The target is a predicted phage-specific transcriptional regulator from Gammaproteobacteria, possibly a single domain of it.

Target sequence: MNELQFMSLKEVIELVTLKKTAIYDKIKKGEFPPQIRMGGNTIVFIKSELEFYLASKILEKDEKETVQKILEKREETFKPILEMYM

Starting antibody Fv, numbered sequentially along each chain: VH: QVQLVQSGGEVKKPGASVKVSCKASGYTPPQAAYSWVRQAPGQGLEWMGWIIRLLGLTNYEQKFQGRVTMTTDTSTGTAYMELRSLTSDDTAVYYCARNELDSKTKEFKYALGVWGQGTTVTVSS VL: DIQLTQSPDSLAVSLGERATINCKSSQSLFLSTKQRNVLAWYQQKPGQPPKLLIYWASTRESGVPDRFSGSGSGTDFTLTISSLQAEDVAVYYCQQRLVMLSTFGGGTKVDIK

Modelled complex:
């Protein structure tokens, strides 16, 4: 995907066919792309990260390594944007 | 190696607008930040502002506020700078340039590593 | 606003000799979170766009010859060409990027004596 798009938890549940509690358990273990808190009780996920996660699952890649790559990509993408504002 | 290719030179009358394009020859990452810098004949470099591809975030130098619009087209990998209400003081070579990360450390360089060839804009009656 | 003042405005140096260009900032360019000075140097040859030489005050960009070096900290910075070559005839600019909108120095023209 060429742009930033968010997904709700409901959309993520439908996409990955996992229950809410399974998703949070996997996040806690570093086995699922972590949520982003927008404020209050609102959380979102990054759509392209879920797509990468699913592709990685289809190719039977290690989930912890997949999540590590996702987090490294977050830093690579967003840290330079913040540094333009320093 | 990324190259930035700019649109050709233009001759404009006072009061007109100009829109300069800047196309990247390779992959443009979502965090790519394009800066626009101009240079009047025989003068130094003047910073105009920047745009980040992701979200279209912009910041313009105060002198150009209200007269400049910077945009990107992700489908073509092209950045644009439009300058309106031209005067003879706007006669210059206009450059696009891109911030790069250090290839080894992946740290932000705080510097413009890739430059377009420049676009000459001449404003005359 | 951070102002950058370059000196001299022009410089004539014999081939093989040392050229020294100074850049002084109205404010410190030291960024404590990075422990580095946020200053860059550019070379602009006639009819060409600028080319990045040095970033973080002293780090040489890939492909830039070893004769180019940057030094200094805080408010006072220097670009040194240890042995001037014919292809080094150009205007040199310093640039700060400590704040969101950058500024350039006025430039220093380097010629062969």
């Amino acid at each position: 995907m060429n742009e930033l798009q968010f997904m709700s938890l409901k959309e993520v549940i439908e996409l990955v066919t996992l229950k809410k509690t399974a998703i949070y358990d996997k996040i806690k273990k570093g086995e699922f792309p972590p949520q982003i808190r927008m404020g209050g009780n609102t959380i979102v996920f990054i759509k392209s990260e879920l797509e990468f996660y699913l592709a990685s699952k289809i190719l039977e890649k290690d989930e912890k390594e997949t999540v590590q790559k996702i987090l490294e990509k977050r830093e690579e993408t967003f840290k330079p944007i913040l540094e333009m504002y320093m | 190696q990324v190259q930035l290719v700019q649109s050709g030179g233009e001759v404009k009358k006072p009061g007109a607008s100009v829109k300069v394009s800047c196309k990247a020859s390779g992959y443009t990452p979502p965090q790519a930040a394009y800066s626009w810098v101009r240079q009047a004949p025989g003068q130094g470099l003047e910073w105009m502002g920047w745009i980040i591809r992701l979200l279209g975030l912009t910041n313009y130098e105060q002198k150009f506020q209200g007269r400049v619009t910077m945009t990107t087209d992700t489908s073509t990998g092209t950045a644009y700078m439009e300058l309106r209400s031209l005067t003879s003081d706007d006669t210059a070579v206009y450059y696009c340039a891109r911030n790069e990360l250090d290839s080894k450390t992946k740290e932000f360089k705080y510097a413009l590593g890739v430059w377009g060839q420049g676009t000459t804009v001449t404003v005359s009656s | 606003d951070i102002q950058l003042t370059q000196s001299p405005d022009s410089l004539a140096v014999s081939l093989g000799e040392r050229a020294t260009i100074n850049c002084k900032s109205s404010q410190s360019l030291f960024l404590s979170t990075k422990q580095r000075n946020v200053l860059a140097w550019y070379q602009q040859k006639p009819g060409q766009p600028p080319k990045l030489l040095i970033y973080w005050a002293s780090t040489r960009e890939s492909g830039v010859p070893d004769r180019f070096s940057g030094s200094g900290s805080g408010t006072d910075f220097t670009l040194t060409i240890s042995s001037l070559q014919a292809e080094d005839v150009a205007v040199y600019y310093c640039q700060q990027r400590l704040v969101m909108l950058s500024t350039f120095g006025g430039g220093t023209k380097v010629d062969i004596k």

All structures and binding effects described here are computational predictions, not measurements.

## Design 1

The starting Fv, the initial template, receives VH Asn99→Ile/VH Tyr110→Phe/VL Lys34→Asp. Asn99 contacts target Met84, while Tyr110 hydrogen-bonds to target Glu83 and touches Met86. Lys34 forms a salt bridge with Glu83, despite lying near target Lys79.

Predicted binding is reduced, and the template is kept. The complex cannot be modelled reliably, but losing the tyrosine hydroxyl and placing an acid near Glu83 are plausible causes.

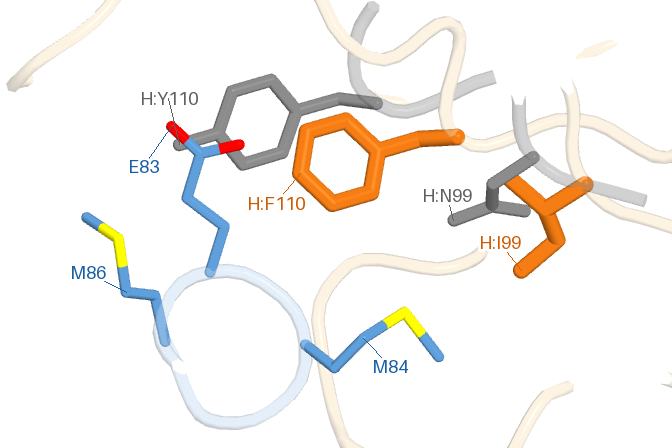
VH Tyr110→Phe/VH Asn99→Ile with target Glu83, Met84 and Met86; old side chains are gray, new ones orange and target residues blue. Throughout, dashed lines are the polar contacts of just the one model drawn; the description keeps to bonds found in a majority of the models.

## Design 2

The substitutions are VH Gln31→His/VH Leu101→Val/VL Leu31→Arg. Gln31 hydrogen-bonds to the backbone of target Glu76 and rests against Thr77, Pro80 and Ile81. VH Leu101 touches target Pro80, and VL Leu31 touches target Met86.

Predicted binding is improved, and this design becomes the template. His31 and Val101 preserve the earlier contacts, while Arg31 adds a hydrogen bond to the Met86 backbone. VH Tyr110 switches to the backbone of target Glu83, and the VH Phe108 backbone gains a bond to that glutamate. The added polar contacts may help, although no substitution can be credited alone.

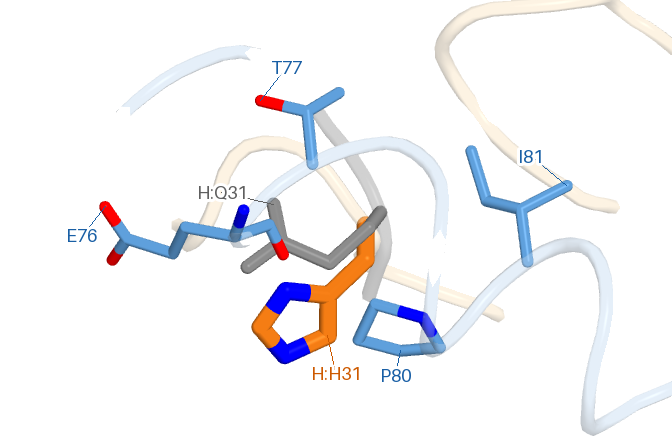
VH Gln31→His with target Glu76, Thr77, Pro80 and Ile81.

## Design 3

This design carries VH His31→Tyr/VH Glu107→His. His31 bonds to the target Glu76 backbone and contacts Thr77, Pro80 and Ile81, whereas Glu107 only grazes target Glu83.

Predicted binding is greatly reduced, so design 2 remains the template. No dependable binding arrangement emerges. Tyrosine may be too large to lie against the target helix here, though a role for His107 cannot be excluded.

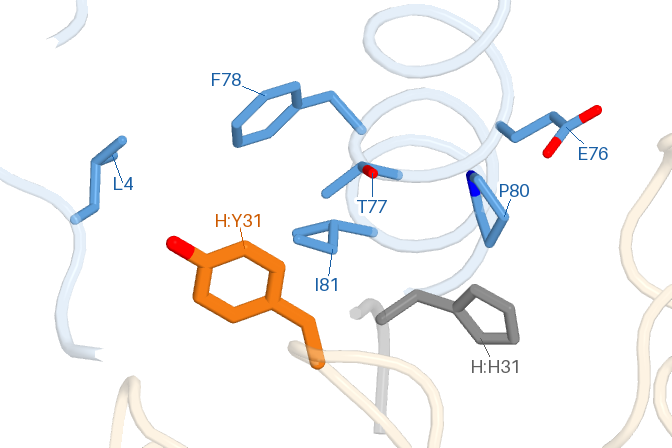
VH His31→Tyr with target Leu4, Glu76, Thr77, Phe78, Pro80 and Ile81.

## Design 4

In VH Leu54→Phe/VL Lys34→Thr, the outgoing leucine sits against target Leu4, Phe78 and Ile81, and the lysine pairs with target Glu83.

The result is reduced predicted binding, and neither substitution is retained. Phe54 reaches the same hydrophobic patch, but Thr34 makes no lasting contact. A short, neutral side chain cannot replace the salt bridge, which probably accounts for some of the loss.

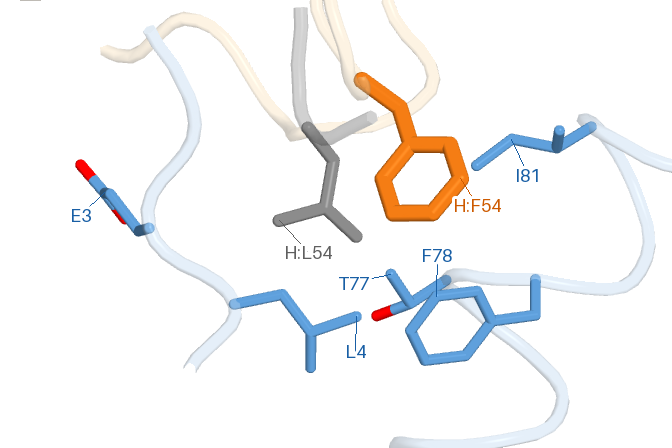
VH Leu54→Phe with target Leu4, Phe78 and Ile81.

## Design 5

Next comes VH Pro30→Arg/VH His31→Ala/VL Leu101→Thr. Pro30 lies against target Lys73 and Thr77, and His31 spans target Glu76, Thr77, Pro80 and Ile81. VL Leu101 has no persistent target contact.

Predicted binding is reduced, and the template stands. Arg30 merely brushes target Glu3, Leu4 and Ser48, and Thr101 stays out of contact. Ala31 keeps Thr77 and Ile81 but loses Pro80 and the Glu76 hydrogen bond, suggesting that CDR-H1 now fits the helix less closely.

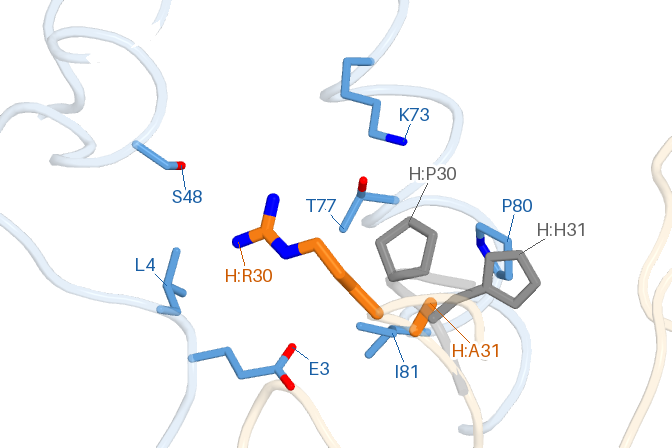
VH His31→Ala/VH Pro30→Arg with target Glu3, Leu4, Lys73, Thr77, Pro80 and Ile81.

## Design 6

VH His31→Ile/VL Arg31→Leu replaces residues that hydrogen-bond to the target backbone, at Glu76 and Met86 respectively.

A large reduction in predicted binding follows, and both are discarded. The Fv cannot be placed on the target with confidence. Neither aliphatic side chain can donate a hydrogen bond, which may explain the result. VL Leu31 was tolerated in the starting Fv, so suspicion falls more on Ile31 or the combination.

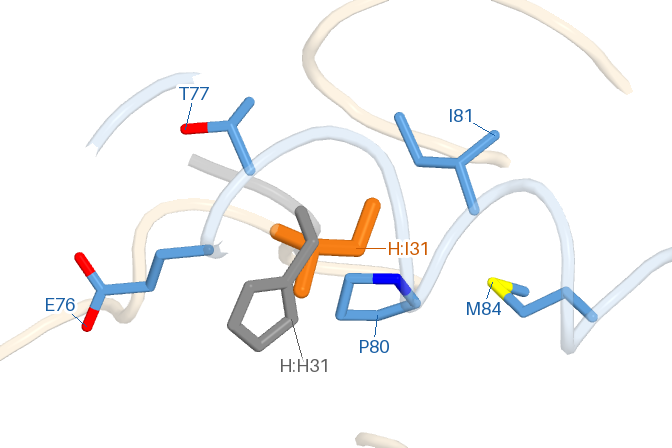
VH His31→Ile with target Glu76, Thr77, Pro80 and Ile81.

## Design 7

The set is VH Ile52→Met/VH Leu54→Phe/VL Arg97→Tyr. Ile52 contacts target Ile81, Met84 and Tyr85, and Leu54 contacts target Leu4, Phe78 and Ile81. Arg97 hydrogen-bonds to the Met84 backbone.

Predicted binding is sharply reduced, leaving design 2 as the template. The modelled complex is too uncertain to assign contacts. Because Phe54 was accommodated in design 4, disturbance around Met84 by Met52 or Tyr97 seems the likelier cause.

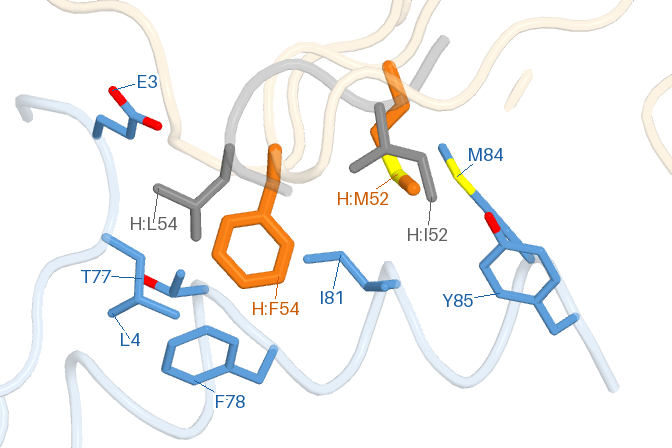
VH Leu54→Phe/VH Ile52→Met with target Leu4, Phe78, Ile81, Met84 and Tyr85.

## Design 8

VH Glu100→Asp/VL Val99→Pro alters a position in each CDR3, neither in sustained contact with the target.

This pair improves predicted binding and is carried into the template. Pro99 meets target Tyr85 and Met86, and VL Arg97 now rests against target Met84. Asp100 remains out of contact. Proline may stiffen CDR-L3 in a shape suited to the target's C-terminus, though an indirect contribution from Asp100 is possible.

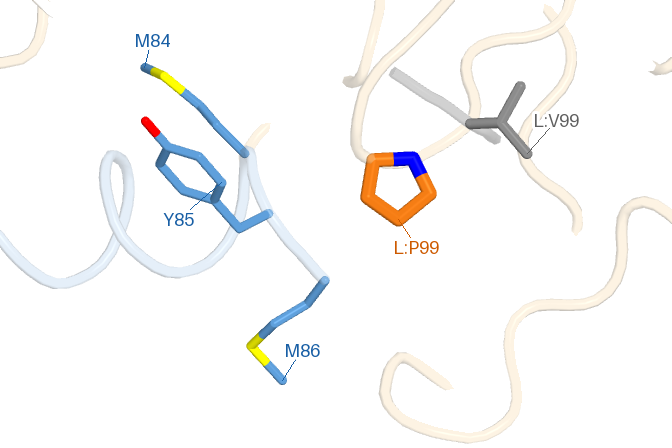
VL Val99→Pro with target Met84, Tyr85 and Met86.

## Design 9

Here the substitutions are VH Tyr27→Arg/VH Leu54→Ala. Tyr27 skims target Lys73 and Glu76, while Leu54 contacts target Glu3, Leu4, Phe78 and Ile81.

Predicted binding is strongly reduced, and design 8 stays the template. No trustworthy complex is obtained. Alanine is probably too small to fill the hydrophobic patch, and Arg27 could also disturb CDR-H1.

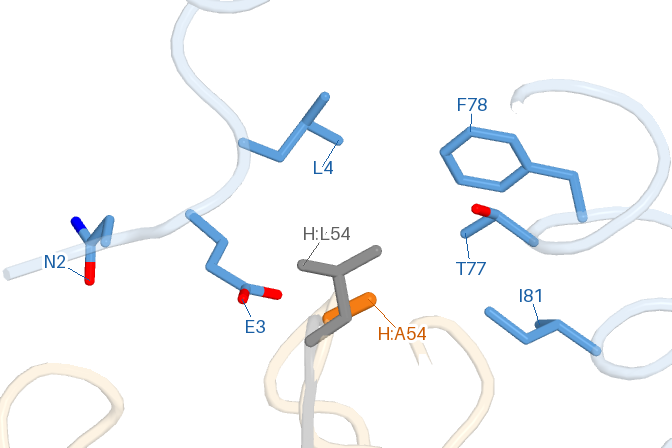
VH Leu54→Ala with target Glu3, Leu4, Phe78 and Ile81.

## Design 10

This design introduces VH Tyr110→Phe/VL Arg31→Gly. Tyr110 lies against target Glu83 and bonds to its backbone, and Arg31 bonds to the target Met86 backbone.

With predicted binding reduced, the pair is dropped. Phe110 still touches Glu83 but forms no hydrogen bond, and Gly31 loses contact. VL Lys34 turns to the Met86 backbone and gives up its Glu83 salt bridge. The loss probably reflects this thinner polar network.

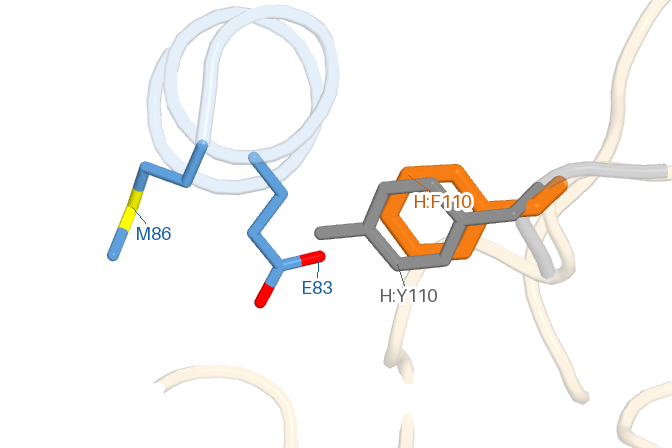
VH Tyr110→Phe with target Glu83 and Met86.

## Design 11

VH Pro30→Thr/VH Ala33→Leu changes CDR-H1 residues that touch target Thr77 and Met84, respectively.

Predicted binding is greatly reduced, and the template is retained. Thr30 adds a hydrogen bond to Thr77 and Leu33 still meets Met84, although VL Pro99 loses target Met86. These contacts do not explain so large an effect. Crowding around Met84 or loss of proline's rigidity may contribute.

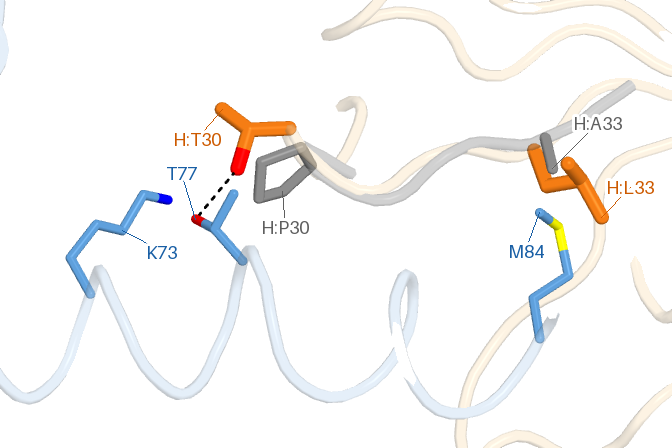
VH Pro30→Thr/VH Ala33→Leu with target Lys73, Thr77 and Met84.

## Design 12

The substitutions are VH Leu54→Val/VH Val101→Asn. Leu54 contacts target Glu3, Leu4, Phe78 and Ile81, and Val101 rests on target Pro80.

The reduction in predicted binding is large, and design 8 remains the template. Val54 touches only target Glu3 and Thr77, and Asn101 scarcely reaches Pro80. Packing around target Glu83 also loosens. Valine appears too short for the hydrophobic patch, and asparagine may be too polar for the proline ring.

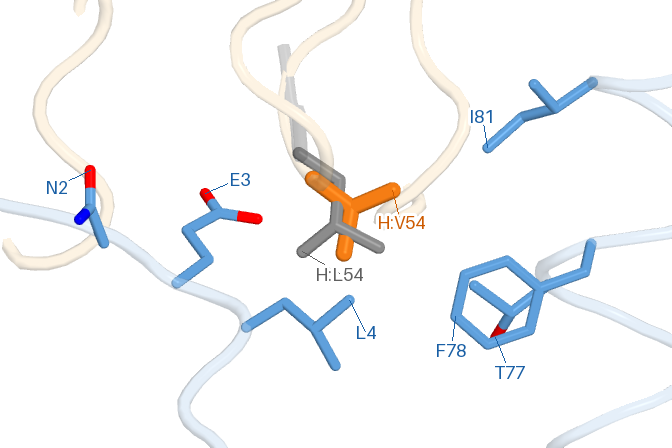
VH Leu54→Val with target Glu3, Leu4, Thr77, Phe78 and Ile81.

## Design 13

In VH Gly56→Asn/VH Phe108→Leu, the glycine has no regular target partner. Phe108 contacts target Glu83 and Met84 and bonds to Glu83 through its own backbone.

Predicted binding is improved, making this design the template. Leu108 keeps those interactions, Asn56 makes no stable contact, and VH Leu54 additionally reaches target Met1. The contacts give little explanation, but leucine may fit more easily beside Met84, or Asn56 may adjust CDR-H2.

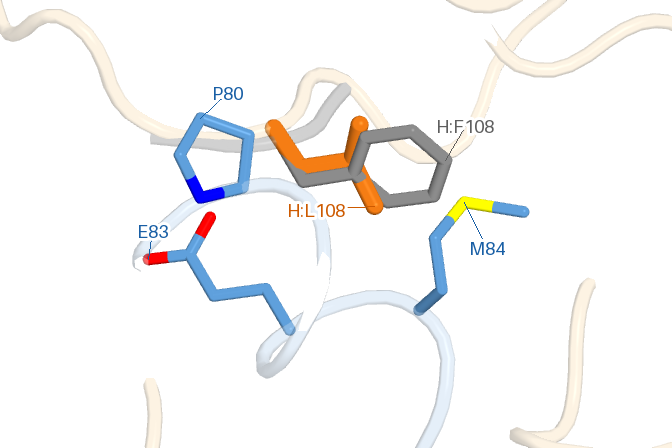
VH Phe108→Leu with target Pro80, Glu83 and Met84.

## Design 14

VH Ile52→Leu/VH Arg53→Ala changes neighbors in CDR-H2. Ile52 contacts target Ile81, Met84 and Tyr85, and Arg53 hydrogen-bonds to the target Asn2 backbone.

These substitutions reduce predicted binding and are not kept. Leu52 misses Tyr85, Ala53 makes no lasting contact, and VH Leu54 loses target Met1. The loop seems to hold both ends of the target less closely.

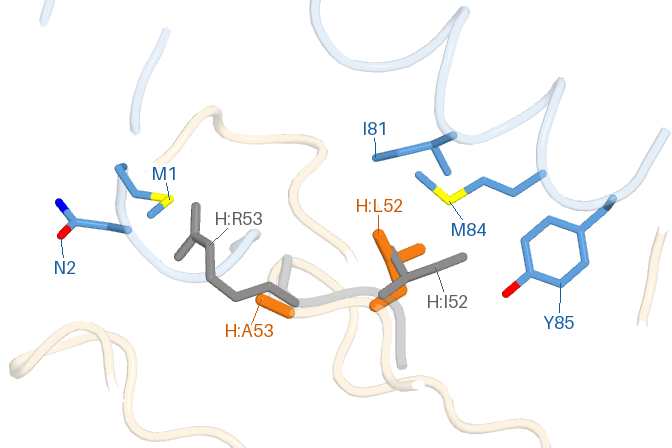
VH Ile52→Leu/VH Arg53→Ala with target Met1, Asn2, Ile81, Met84 and Tyr85.

## Design 15

This design carries VH Leu57→Ile/VH Tyr110→Arg. Leu57 only brushes target Tyr85, while Tyr110 lies against target Glu83 and bonds to its backbone.

Predicted binding is sharply reduced, so design 13 remains the template. Ile57 is as peripheral as Leu57, and Arg110 keeps the hydrogen bond but loses the packing. Tyrosine's ring may therefore matter alongside its hydroxyl, although the effect of Ile57 is not separated.

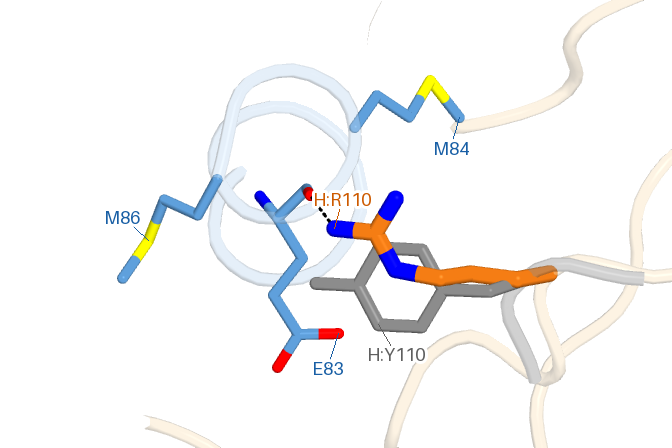
VH Tyr110→Arg with target Glu83, Met84 and Met86.

## Design 16

The pair is VH His31→Ala/VH Leu108→Tyr. In this template His31 contacts target Pro80 and Ile81. Leu108 contacts target Glu83 and Met84, with a bond from its backbone to Glu83.

Predicted binding is strongly reduced, and neither substitution is adopted. Both new residues keep the same partners, so the contacts do not account for the result. Alanine may cover the helix less fully, or tyrosine may crowd Met84.

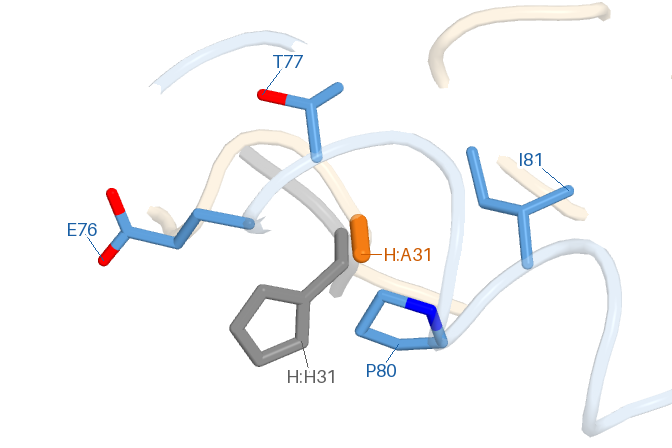
VH His31→Ala with target Glu76, Thr77, Pro80 and Ile81.

## Design 17

The substitutions are VH Val101→Ile/VH Leu108→Asn/VL Pro99→Phe. Val101 touches target Pro80, Leu108 touches target Glu83 and Met84, and Pro99 touches target Tyr85 and Met86.

Predicted binding is reduced, and the template holds. Ile101 keeps Pro80. Asn108 gains a hydrogen bond to the Pro80 backbone but loses Met84, and Phe99 only grazes Met84 and Met86. The new bond apparently fails to offset the lost nonpolar contact.

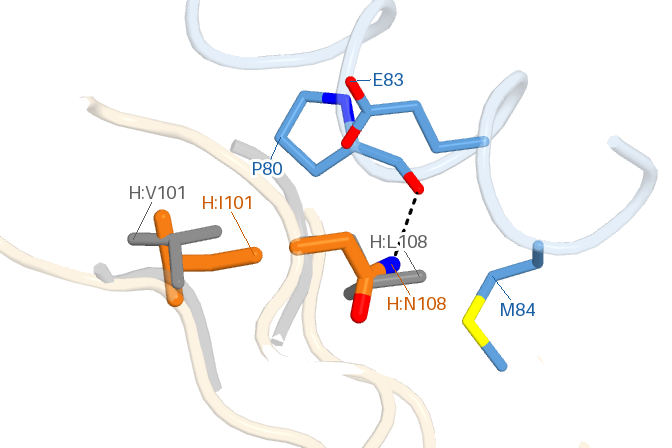
VH Leu108→Asn/VH Val101→Ile with target Pro80, Glu83 and Met84.

## Design 18

This design combines VH His31→Val/VH Leu108→Tyr/VL Arg97→Glu. His31 contacts target Pro80 and Ile81, and Leu108 contacts target Glu83 and Met84. Arg97 lies against Met84 and bonds to its backbone.

Predicted binding is greatly reduced, and the set is discarded. Val31 and Tyr108 keep their partners, but Glu97 disengages and VH Leu54 loses Ile81. A new salt bridge from VH Lys106 to target Glu76 does not compensate. Glutamate cannot donate to a backbone carbonyl, a likely liability, though design 16 fared similarly with Arg97 intact.

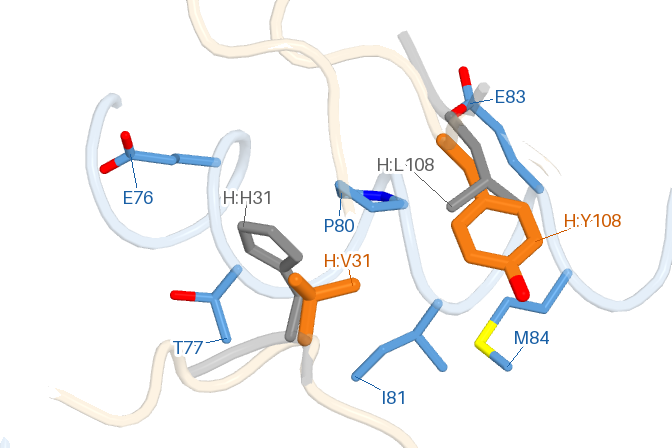
VH Leu108→Tyr/VH His31→Val with target Pro80, Ile81, Glu83 and Met84.

## Final design and target preferences

Design 13 is the best overall, with predicted binding greatly improved over the start and a moderately confident modelled interface. It carries VH Gln31→His/Gly56→Asn/Glu100→Asp/Leu101→Val/Phe108→Leu and VL Leu31→Arg/Val99→Pro.

Final sequence: VH: QVQLVQSGGEVKKPGASVKVSCKASGYTPPHAAYSWVRQAPGQGLEWMGWIIRLLNLTNYEQKFQGRVTMTTDTSTGTAYMELRSLTSDDTAVYYCARNDVDSKTKELKYALGVWGQGTTVTVSS VL: DIQLTQSPDSLAVSLGERATINCKSSQSLFRSTKQRNVLAWYQQKPGQPPKLLIYWASTRESGVPDRFSGSGSGTDFTLTISSLQAEDVAVYYCQQRLPMLSTFGGGTKVDIK

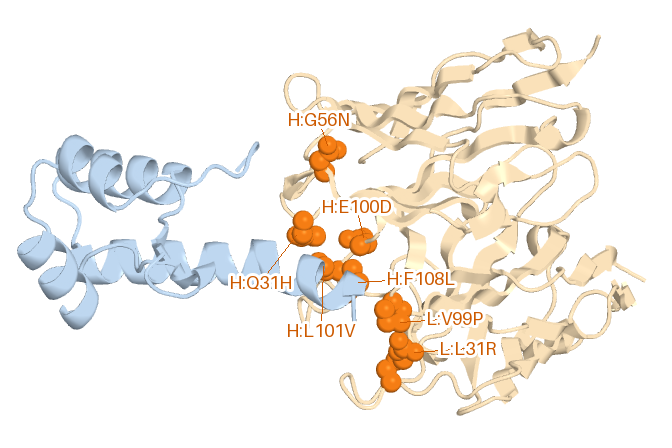
The whole final complex, with the target pale blue, the Fv pale orange and side chains that differ from the start as orange spheres.

The predictions favor close, largely nonpolar cover of the target's C-terminal helix and adjacent N-terminus. VH Leu54 fills the patch formed by target Leu4, Phe78 and Ile81, while VH Pro30, His31 and Val101 follow Thr77, Pro80 and Ile81. Target Met84 is surrounded by VH Ala33, Trp50, Ile52 and Leu108, and compact VL Pro99 suits target Tyr85 and Met86.

Around these contacts, the predictions favor hydrogen-bond donors for the target backbone: VH Arg53 at Asn2, VH Tyr110 at Glu83, VL Arg97 at Met84 and VL Arg31 at Met86. VL Lys34 supplies a positive charge for target Glu83.

Because substitutions were made in groups, individual preferences remain inferences. The predictions argue against shortening VH Leu54, enlarging VH Ala33, replacing VH His31 or Tyr110 with the residues tried, polar side chains at VH 101 or 108, and acids at VL 34 or 97.